An antibody that settles on an exposed helix has a chemical problem to solve: it must cover small nonpolar side chains without stranding the charged groups beside them away from water. The Trm112p-like protein from bacteria posed this problem with a helix in which alanines and valines lie among acidic residues, with loops on either side. All structures and binding effects described here were computational predictions, and none was measured in a laboratory.

Target sequence: MVNPELLKILVCPENKTPLHPAAPEVLDALNAEVVAGTLKNRAGDTVTDLIQEGLIREDGAVLYIVRDDIPVMLIEEAVPLAKDGSDC

Starting antibody Fv: VH: EVQLVESGGGLVQPGGSLRLSCVASGFTFSKSNMNWVRQAPGKGLEWLSYISAIFGNEYYADSVKGRFTISRDNAKNSMYLQMNSLRAEDTAVYYCVRFTYKKSGGIYALTSVSWGQGTLVTVSS VL: DIVMTQSPLSLPVTPGEPASISCRSSQSLLRNGLNYLDWYLQKPGQSPQLLIYLASKRASGVPDRFSGSGSGTDFTLKISRVEAEDVGVYYCMQQYHLYTFGQGTRLEIK

Predicted starting complex, target first:
């Protein structure tokens, strides 16, 4: 899991707002789409690795994937959480 | 105990419409992806559609895309299938289905499936 | 859509004998070391039940006489010794992209 002290200072590289850990039920819902081959990141690439941890931006619009306890803080690899991507 | 109860089936003429309902209990419906699957008499299973829990994304099989619309009402623990432009080949028993994905042995996988009893739709003149 | 093809479509077996069912997909179901292929059994008058997931993993409560194998496009379900309760229609299902069932294999006691 991501170090709690790191979480206090992490912000979204896009809009500089705080992040919080994704709840288990959000991860379960996302991973159901990963295993169905339907989850896309912002670059349009299919997310193929199961999501073990994620950090959700305070507005709820995107999730950043955590791999091997290290947050992947790349805007293009973030997972959009809004249905049509227009807003939260 | 998980329960899924379909309703709304019946006899309809070709070109007609029906709306199927599924009422769920025994689990947190608002956090579950939900599916429709059908089985024509004497034939195999066909997945039709699912709607994701948190994001509301809708997915359809090619055979029904543009004619069928899936929806959900979390306040009523209900899922719906609006079927338009029905054809004889849409005659089938329609099942409400929950695929459950959970982490097992370090891997998120489909580990259980819950089915309703089904509702019969007959499309005939 | 991904097409799933089963063979045989009808499989009469003698109780106590092994059975084998083949499933082929129109494209590879392998992603990151996992094969996104499941097997279901629909017993007479019942809803389908999950037997095998990720090609080879047994679902909870499934006897160890059921085993799955294969990778990529070719998959096999084996029953080491068929019992009377194993009668029904077996379906493979891909979950690589959405869901698609095979046509079904009817297993019967002869």
């Amino acid at each position: 899991m991501v170090n709690p002290e790191l979480l206090k200072i992490l912000v979204c590289p896009e809009n500089k707002t705080p992040l919080h850990p994704a709840a288990p039920e959000v991860l379960d819902a996302l991973n159901a789409e990963v295993v169905a081959g339907t989850l896309k990141n912002r670059a349009g690439d299919t997310v193929t690795d199961l999501i073990q941890e994620g950090l959700i931006r305070e507005d709820g619009a995107v999730l950043y994937i955590v791999r091997d306890d290290i947050p992947v803080m790349l805007i293009e690899e973030a997972v959009p959480l809004a249905k049509d991507g227009s807003d939260c | 105990e998980v329960q899924l109860v379909e309703s709304g089936g019946g006899l309809v003429q070709p070109g007609g419409s029906l709306r199927l309902s599924c009422v769920a209990s025994g689990f947190t419906f608002s956090k579950s992806n939900m599916n429709w699957v059908r089985q024509a008499p004497g034939k195999g299973l066909e997945w039709l559609s699912y709607i994701s829990a948190i994001f509301g994304n809708e997915y359809y099989a090619d055979s029904v895309k543009g004619r069928f619309t899936i929806s959900r009402d979390n306040a009523k623990n209900s899922m719906y299938l609006q079927m338009n432009s029905l054809r004889a080949e849409d005659t089938a028993v329609y099942y409400c289905v929950r695929f459950t994905y959970k982490k097992s042995g370090g891997i998120y996988a489909l580990t259980s499936v819950s089915w309703g009893q089904g509702t019969l739709v007959t499309v005939s003149s | 859509d991904i097409v799933m093809t089963q063979s045989p479509l009808s499989l009469p077996v003698t109780p106590g004998e092994p059975a084998s069912i083949s499933c082929r997909s129109s494209q590879s179901l392998l992603r990151n070391g996992l094969n996104y292929l499941d097997w279901y059994l629909q017993k007479p008058g019942q809803s389908p039940q999950l037997l095998i997931y990720l090609a080879s993993k047994r679902a909870s409560g499934v006897p160890d006489r059921f085993s799955g194998s294969g990778s990529g496009t070719d998959f096999t379900l084996k029953i080491s010794r068929v019992e009377a309760e194993d009668v029904g229609v077996y379906y493979c299902m891909q979950q690589y992209h959405l869901y698609t069932f095979g046509q079904g294999t009817r297993l019967e006691i002869k």

Antibody residues carry the prefix H: or L: for the heavy or light chain, numbered sequentially along each, and residues without a prefix belong to the target. The helix ran from Glu25 to Ala36. Each step made one or two swaps in the working design, the best sequence up to that point, and was judged against it.

## Step 1: H:Y101D

H:Tyr101, in CDR-H3, packed against Ala32 and Val35. With H:Y101D in place, predicted binding fell sharply, and the swap was dropped. The variant could not be placed reliably on the target. A short, charged carboxylate was probably a poor cover for two nonpolar side chains.

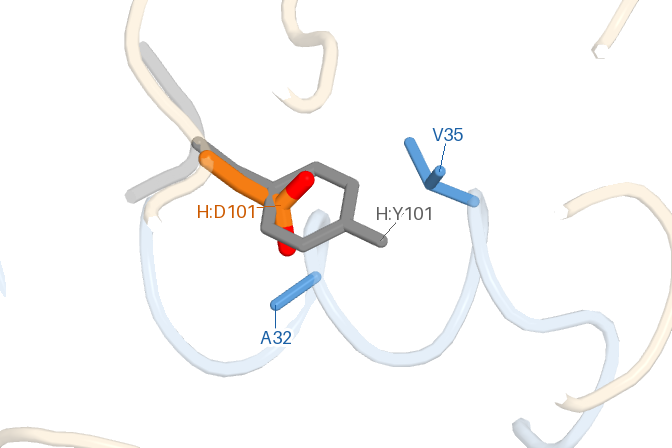
H:Y101D beside Ala32 and Val35, with the old side chain in gray, the new one in orange and target residues in blue. Here and below, any dashes link polar atoms that lie close in one sampled model; the text counts only contacts that most of the models share.

## Step 2: H:Y101S + L:Y96I

This step replaced the same ring over Ala32 and Val35, along with L:Tyr96 in CDR-L3, which grazed Val35, Ala36 and Gly37. The pair weakened predicted binding and was discarded. No dependable pose emerged. Serine probably left the nonpolar patch uncovered, but the two swaps' effects could not be separated.

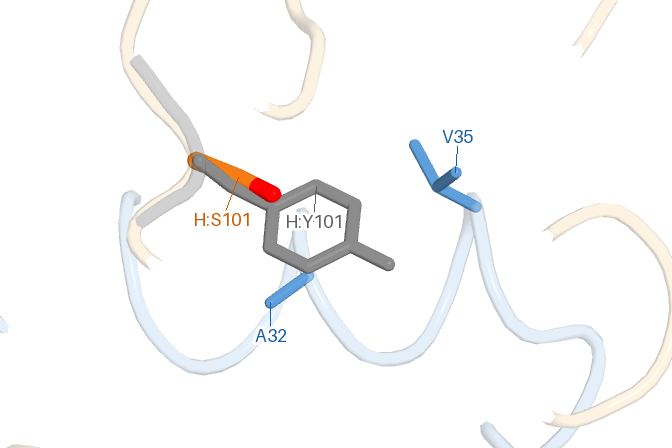
H:Y101S beside Ala32 and Val35.

## Step 3: H:Y108S

H:Tyr108, also in CDR-H3, hydrogen-bonded to Asp28 and packed against Asp28, Asn31 and Leu50. The H:Y108S variant was predicted to bind far worse and was set aside. Its placement was uncertain, but serine, despite keeping a hydroxyl, presumably lacked the reach and nonpolar surface to span these residues.

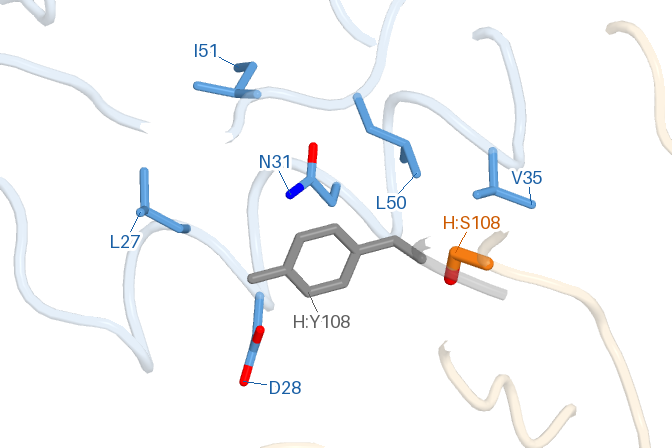
H:Y108S near Asp28, Asn31, Val35 and Leu50.

## Step 4: H:N33Y

H:Asn33, in CDR-H1, lightly touched Ala29 and Ala32. Once H:N33Y was in the sequence, expected affinity was much lower, so asparagine stayed. The model found no convincing pose. Tyrosine may have been too long for the space against the helix.

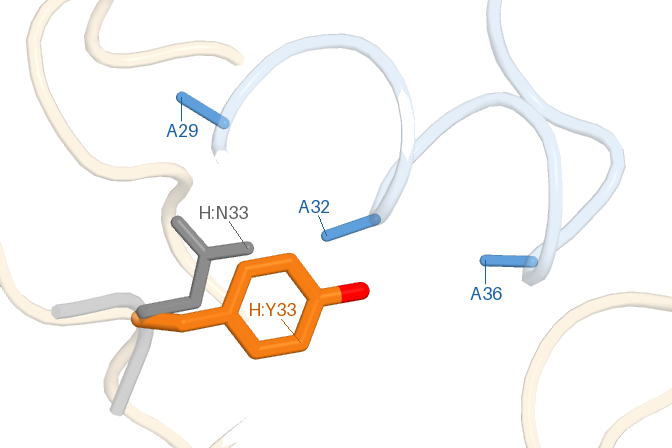
H:N33Y near Ala29, Ala32 and Ala36.

## Step 5: L:L98F

L:Leu98, in CDR-L3, formed a backbone-to-backbone hydrogen bond with Ala36. With L:L98F in place, predicted binding fell, and leucine was retained. The variant's pose was unreliable. Phenylalanine offers the same backbone groups, so its rigid ring may instead have hindered the close approach that the bond required.

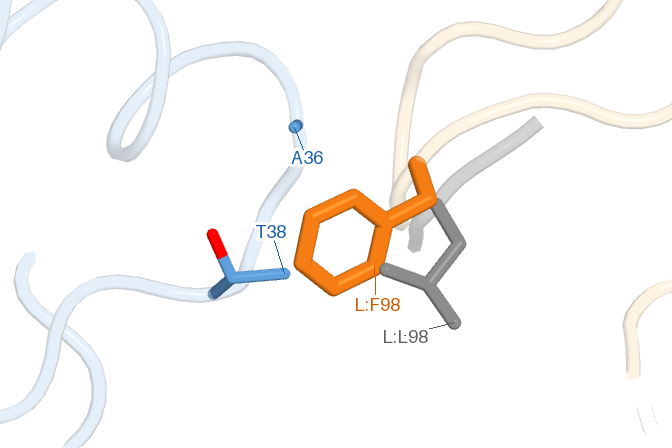
L:L98F near Ala36 and Thr38, with the variant overlaid on the earlier design's pose.

## Step 6: H:G106N

H:Gly106, in CDR-H3, only brushed Gln52. H:G106N weakened predicted binding and was not kept. No trustworthy pose was available to explain the loss, although glycine permits backbone angles that the loop may have needed.

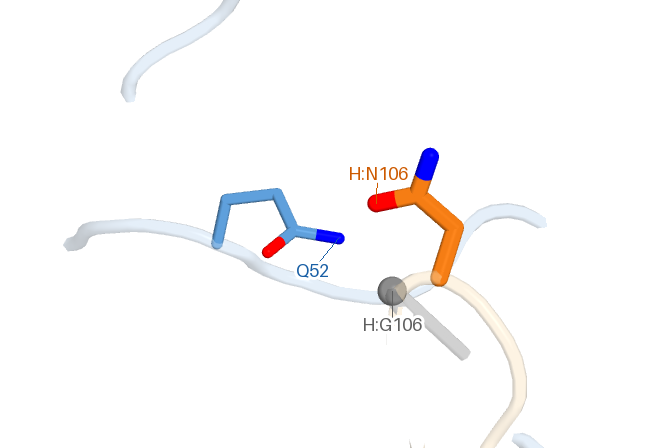
H:G106N near Gln52.

## Step 7: H:N33H + H:E58K

H:Asn33 still lay lightly against Ala29 and Ala32, while H:Glu58, in CDR-H2, had no lasting target contact. The H:N33H + H:E58K variant was predicted to bind better and became the working design.

H:His33 packed against both alanines, and H:Lys58 grazed Gly85. The pose also shifted: H:Ile54 reached Glu25, H:Phe55 reached Val26 and H:Asn57 hydrogen-bonded to Glu33, while H:Tyr108 lost a hydrogen bond to Asp28. The compact imidazole may have filled a space too small for tyrosine, but this step alone could not credit either swap.

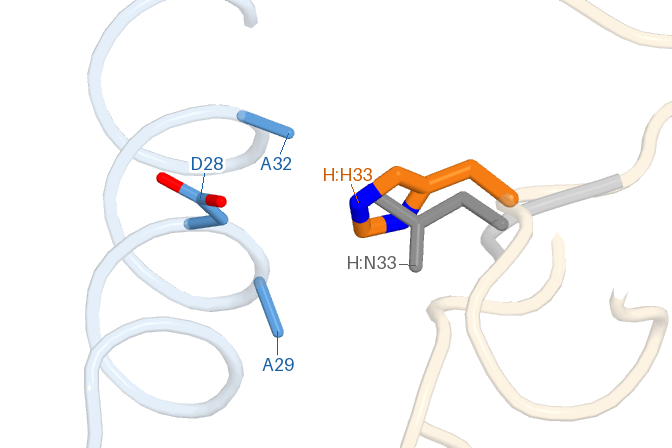
H:N33H beside Asp28, Ala29 and Ala32.

## Step 8: H:N57M

H:Asn57, in CDR-H2, now both packed against Glu33 and hydrogen-bonded to it. Once H:N57M was in the sequence, expected affinity was far lower, and the swap was rejected. Methionine merely skimmed Glu33 and Ala82. H:Tyr50 and H:Ser52 picked up hydrogen bonds to Glu33, but these apparently could not replace a well-placed amide donor beside the carboxylate.

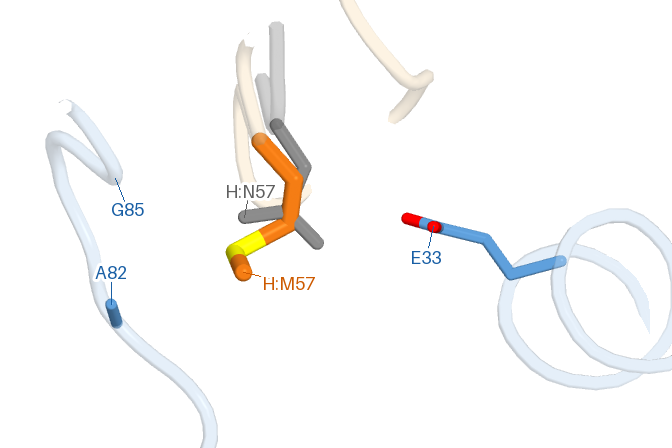
H:N57M near Glu33, Ala82 and Gly85.

## Step 9: H:Y50V

H:Tyr50, in CDR-H2, made only faint contact with Glu33 and Thr38 in the working design. With H:Y50V in place, predicted binding fell steeply, so tyrosine stayed. No reliable pose was found. Such light contacts hardly explained the loss, though the ring may have supported neighboring loops, and its hydroxyl had bonded to Thr38 in the starting design.

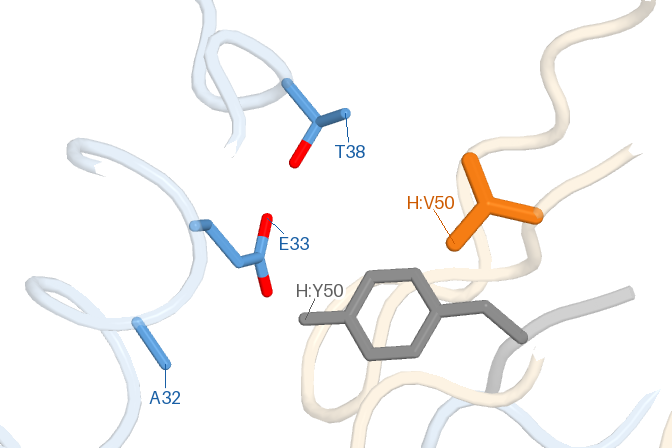
H:Y50V near Ala32, Glu33 and Thr38.

## Step 10: L:A59Y

L:Ala59, in CDR-L2, had no steady contact with the target. L:A59Y weakened predicted binding and was left behind. Tyrosine made no steady contact either, so the interface offered no explanation.

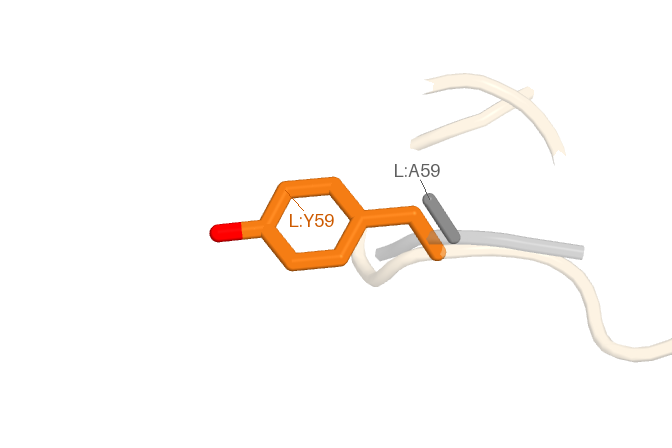
L:A59Y, with no target residue close enough to be drawn.

## Step 11: H:I51L

H:Ile51, in CDR-H2, did not consistently touch the target. The H:I51L variant was predicted to bind about the same, and isoleucine was retained. Leucine likewise stayed out of contact. Elsewhere, H:Lys31 gained a salt bridge to Glu25, H:Ala53 packed against Ala29 and H:Arg72 formed a backbone hydrogen bond with Asp87, all without evident benefit.

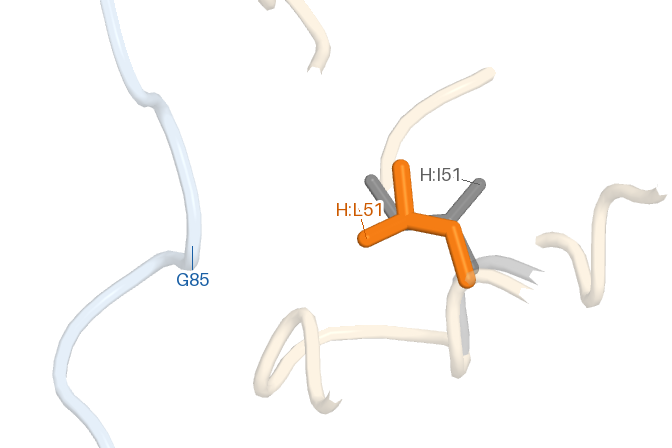
H:I51L near Gly85.

## Step 12: H:K58E

This swap reversed half of step 7, removing the lysine that grazed Gly85. Once H:K58E was in the sequence, expected affinity was essentially unchanged, and the working design kept lysine. Glutamate made no steady contact. Because this variant still carried H:His33, the comparison pointed to histidine as the main source of the earlier gain.

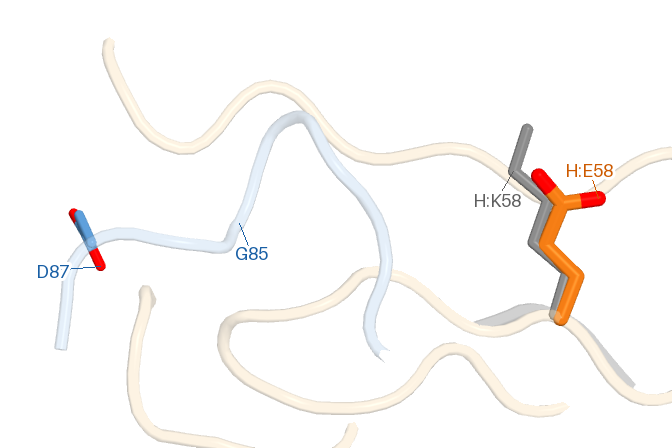
H:K58E near Gly85 and Asp87.

## Step 13: H:Y108M

H:Tyr108 now hydrogen-bonded to the backbone of Asp28 and packed against Asp28, Asn31, Ala32, Val35 and Leu50. With H:Y108M in place, predicted binding rose, and the swap was carried forward. Methionine packed against Asn31, Val35 and Leu50 without the hydrogen bond. Taken with the serine result, this suggested that nonpolar reach mattered more than a hydroxyl, and that a flexible chain fitted better than the ring.

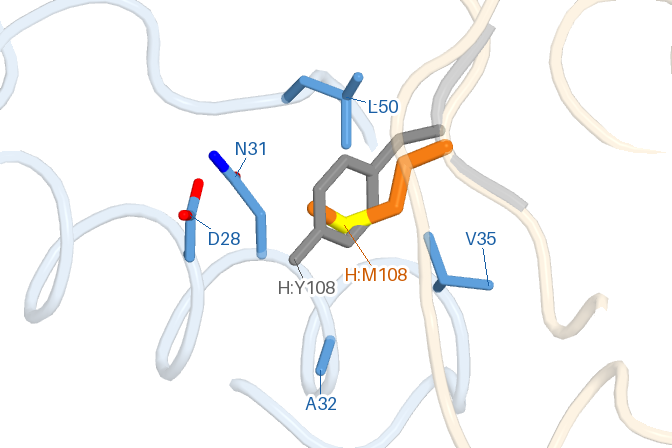
H:Y108M among Asp28, Asn31, Ala32, Val35 and Leu50.

## Step 14: H:I54P

H:Ile54, in CDR-H2, packed against Glu25 and Ala29. H:I54P greatly weakened predicted binding and was discarded. Proline kept only a slight touch on Ala29, although H:Met108 gained contact with Asp28. Lost packing was a likely cause, and proline's constrained backbone, which lacks an amide hydrogen, may also have distorted the loop.

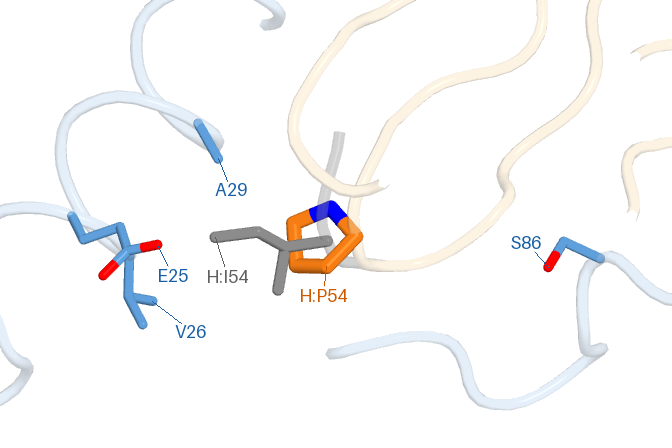
H:I54P near Glu25, Val26, Ala29 and Ser86.

## Step 15: H:Y101F

H:Tyr101 still rested on Ala32 and Val35. The H:Y101F variant was predicted to bind better and became the working design. Phenylalanine preserved both contacts, while H:Tyr59 lost a hydrogen bond to Glu33. The contacts did not explain the gain directly, but removing a hydroxyl with no target partner may have made the ring cheaper to bury.

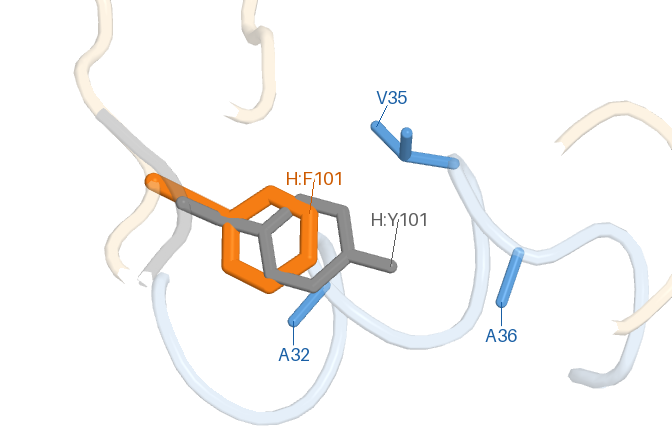
H:Y101F beside Ala32, Val35 and Ala36.

## Step 16: L:R31V

L:Arg31, in CDR-L1, hydrogen-bonded to the backbone of Val34 and Val35 and packed against Thr48. Once L:R31V was in the sequence, expected affinity was much lower, so arginine stayed. Valine only brushed Thr48, and new heavy-chain contacts with Glu33, Ala36 and Asp87 did not compensate. Arginine had probably capped the exposed carbonyls at the helix end, which valine's side chain cannot do.

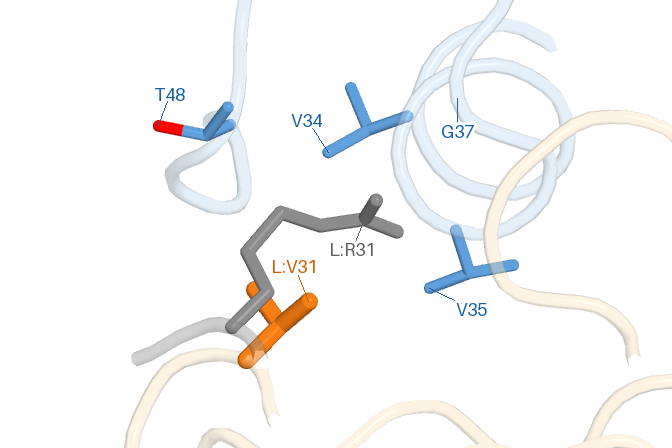
L:R31V near Val34, Val35, Gly37 and Thr48.

## Step 17: H:F101V

H:Phe101 covered Ala32 and Val35. With H:F101V in place, predicted binding fell sharply, and phenylalanine was retained. Valine packed against Val35 alone. L:Tyr36 also lost its contact with Val35, and H:Tyr59 traded a hydrogen bond to the Thr38 backbone for one to Glu33. Being nonpolar was apparently not enough, since the patch seemed to need the breadth of a ring.

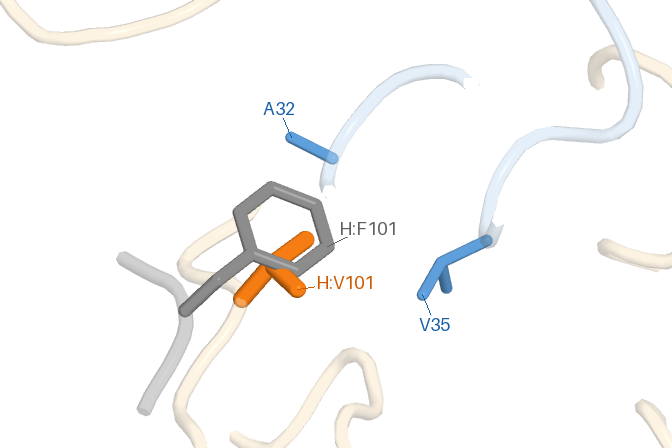
H:F101V beside Ala32 and Val35.

## Step 18: H:S30R

H:Ser30, in CDR-H1, made no lasting contact with the target. H:S30R strengthened predicted binding and was kept. Arginine formed salt bridges with Glu25 and Asp84, and the framework residue H:Ser71 came to pack against Asp87. The long, positive side chain probably helped by reaching carboxylates that lay beyond serine's range.

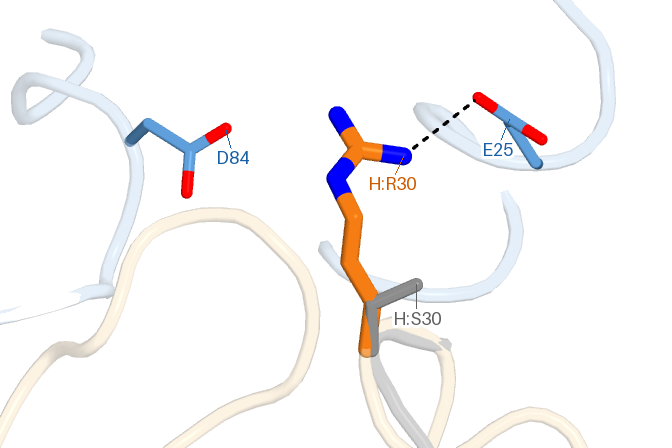
H:S30R beside Glu25 and Asp84.

## What the target asked of a binder

The best design carried H:S30R + H:N33H + H:E58K + H:Y101F + H:Y108M. It was predicted to bind far better than the starting antibody, and its interface was modelled with confidence.

Final sequence: VH: EVQLVESGGGLVQPGGSLRLSCVASGFTFRKSHMNWVRQAPGKGLEWLSYISAIFGNKYYADSVKGRFTISRDNAKNSMYLQMNSLRAEDTAVYYCVRFTFKKSGGIMALTSVSWGQGTLVTVSS VL: DIVMTQSPLSLPVTPGEPASISCRSSQSLLRNGLNYLDWYLQKPGQSPQLLIYLASKRASGVPDRFSGSGSGTDFTLKISRVEAEDVGVYYCMQQYHLYTFGQGTRLEIK

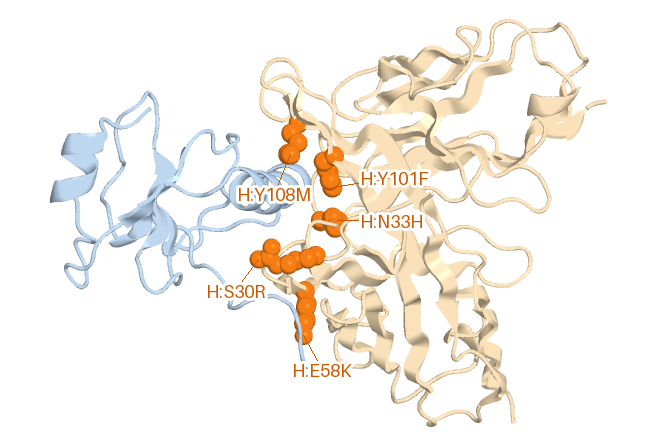
The final complex, with the target in pale blue, the binder in pale orange and side chains that differ from the start as orange spheres.

The predictions favored nonpolar side chains of well-matched size along the helix: an aromatic ring without a hydroxyl at H:101 over Ala32 and Val35, a long, flexible methionine at H:108 against Asn31, Val35 and Leu50, and isoleucine at H:54 on Glu25 and Ala29. At H:33, facing Ala29 and Ala32, they preferred compact histidine to either asparagine or tyrosine.

Around this core they favored polar groups with definite partners. H:Arg30 paired with Glu25 and Asp84, H:Asn57 and H:Tyr50 bonded to Glu33, and L:Arg31 held the backbone at the helix end, next to the bond between L:Leu98 and Ala36. H:Lys58 paired with Asp87 in the final model, although its charge had made little difference when tested.

The predictions argued against small or charged residues over the nonpolar patch, nonpolar replacements for the hydrogen-bond donors, proline at H:54, and added bulk at H:106, L:59 or L:98. Throughout, the fit and chemistry of a side chain were better guides to predicted binding than the number of contacts it made.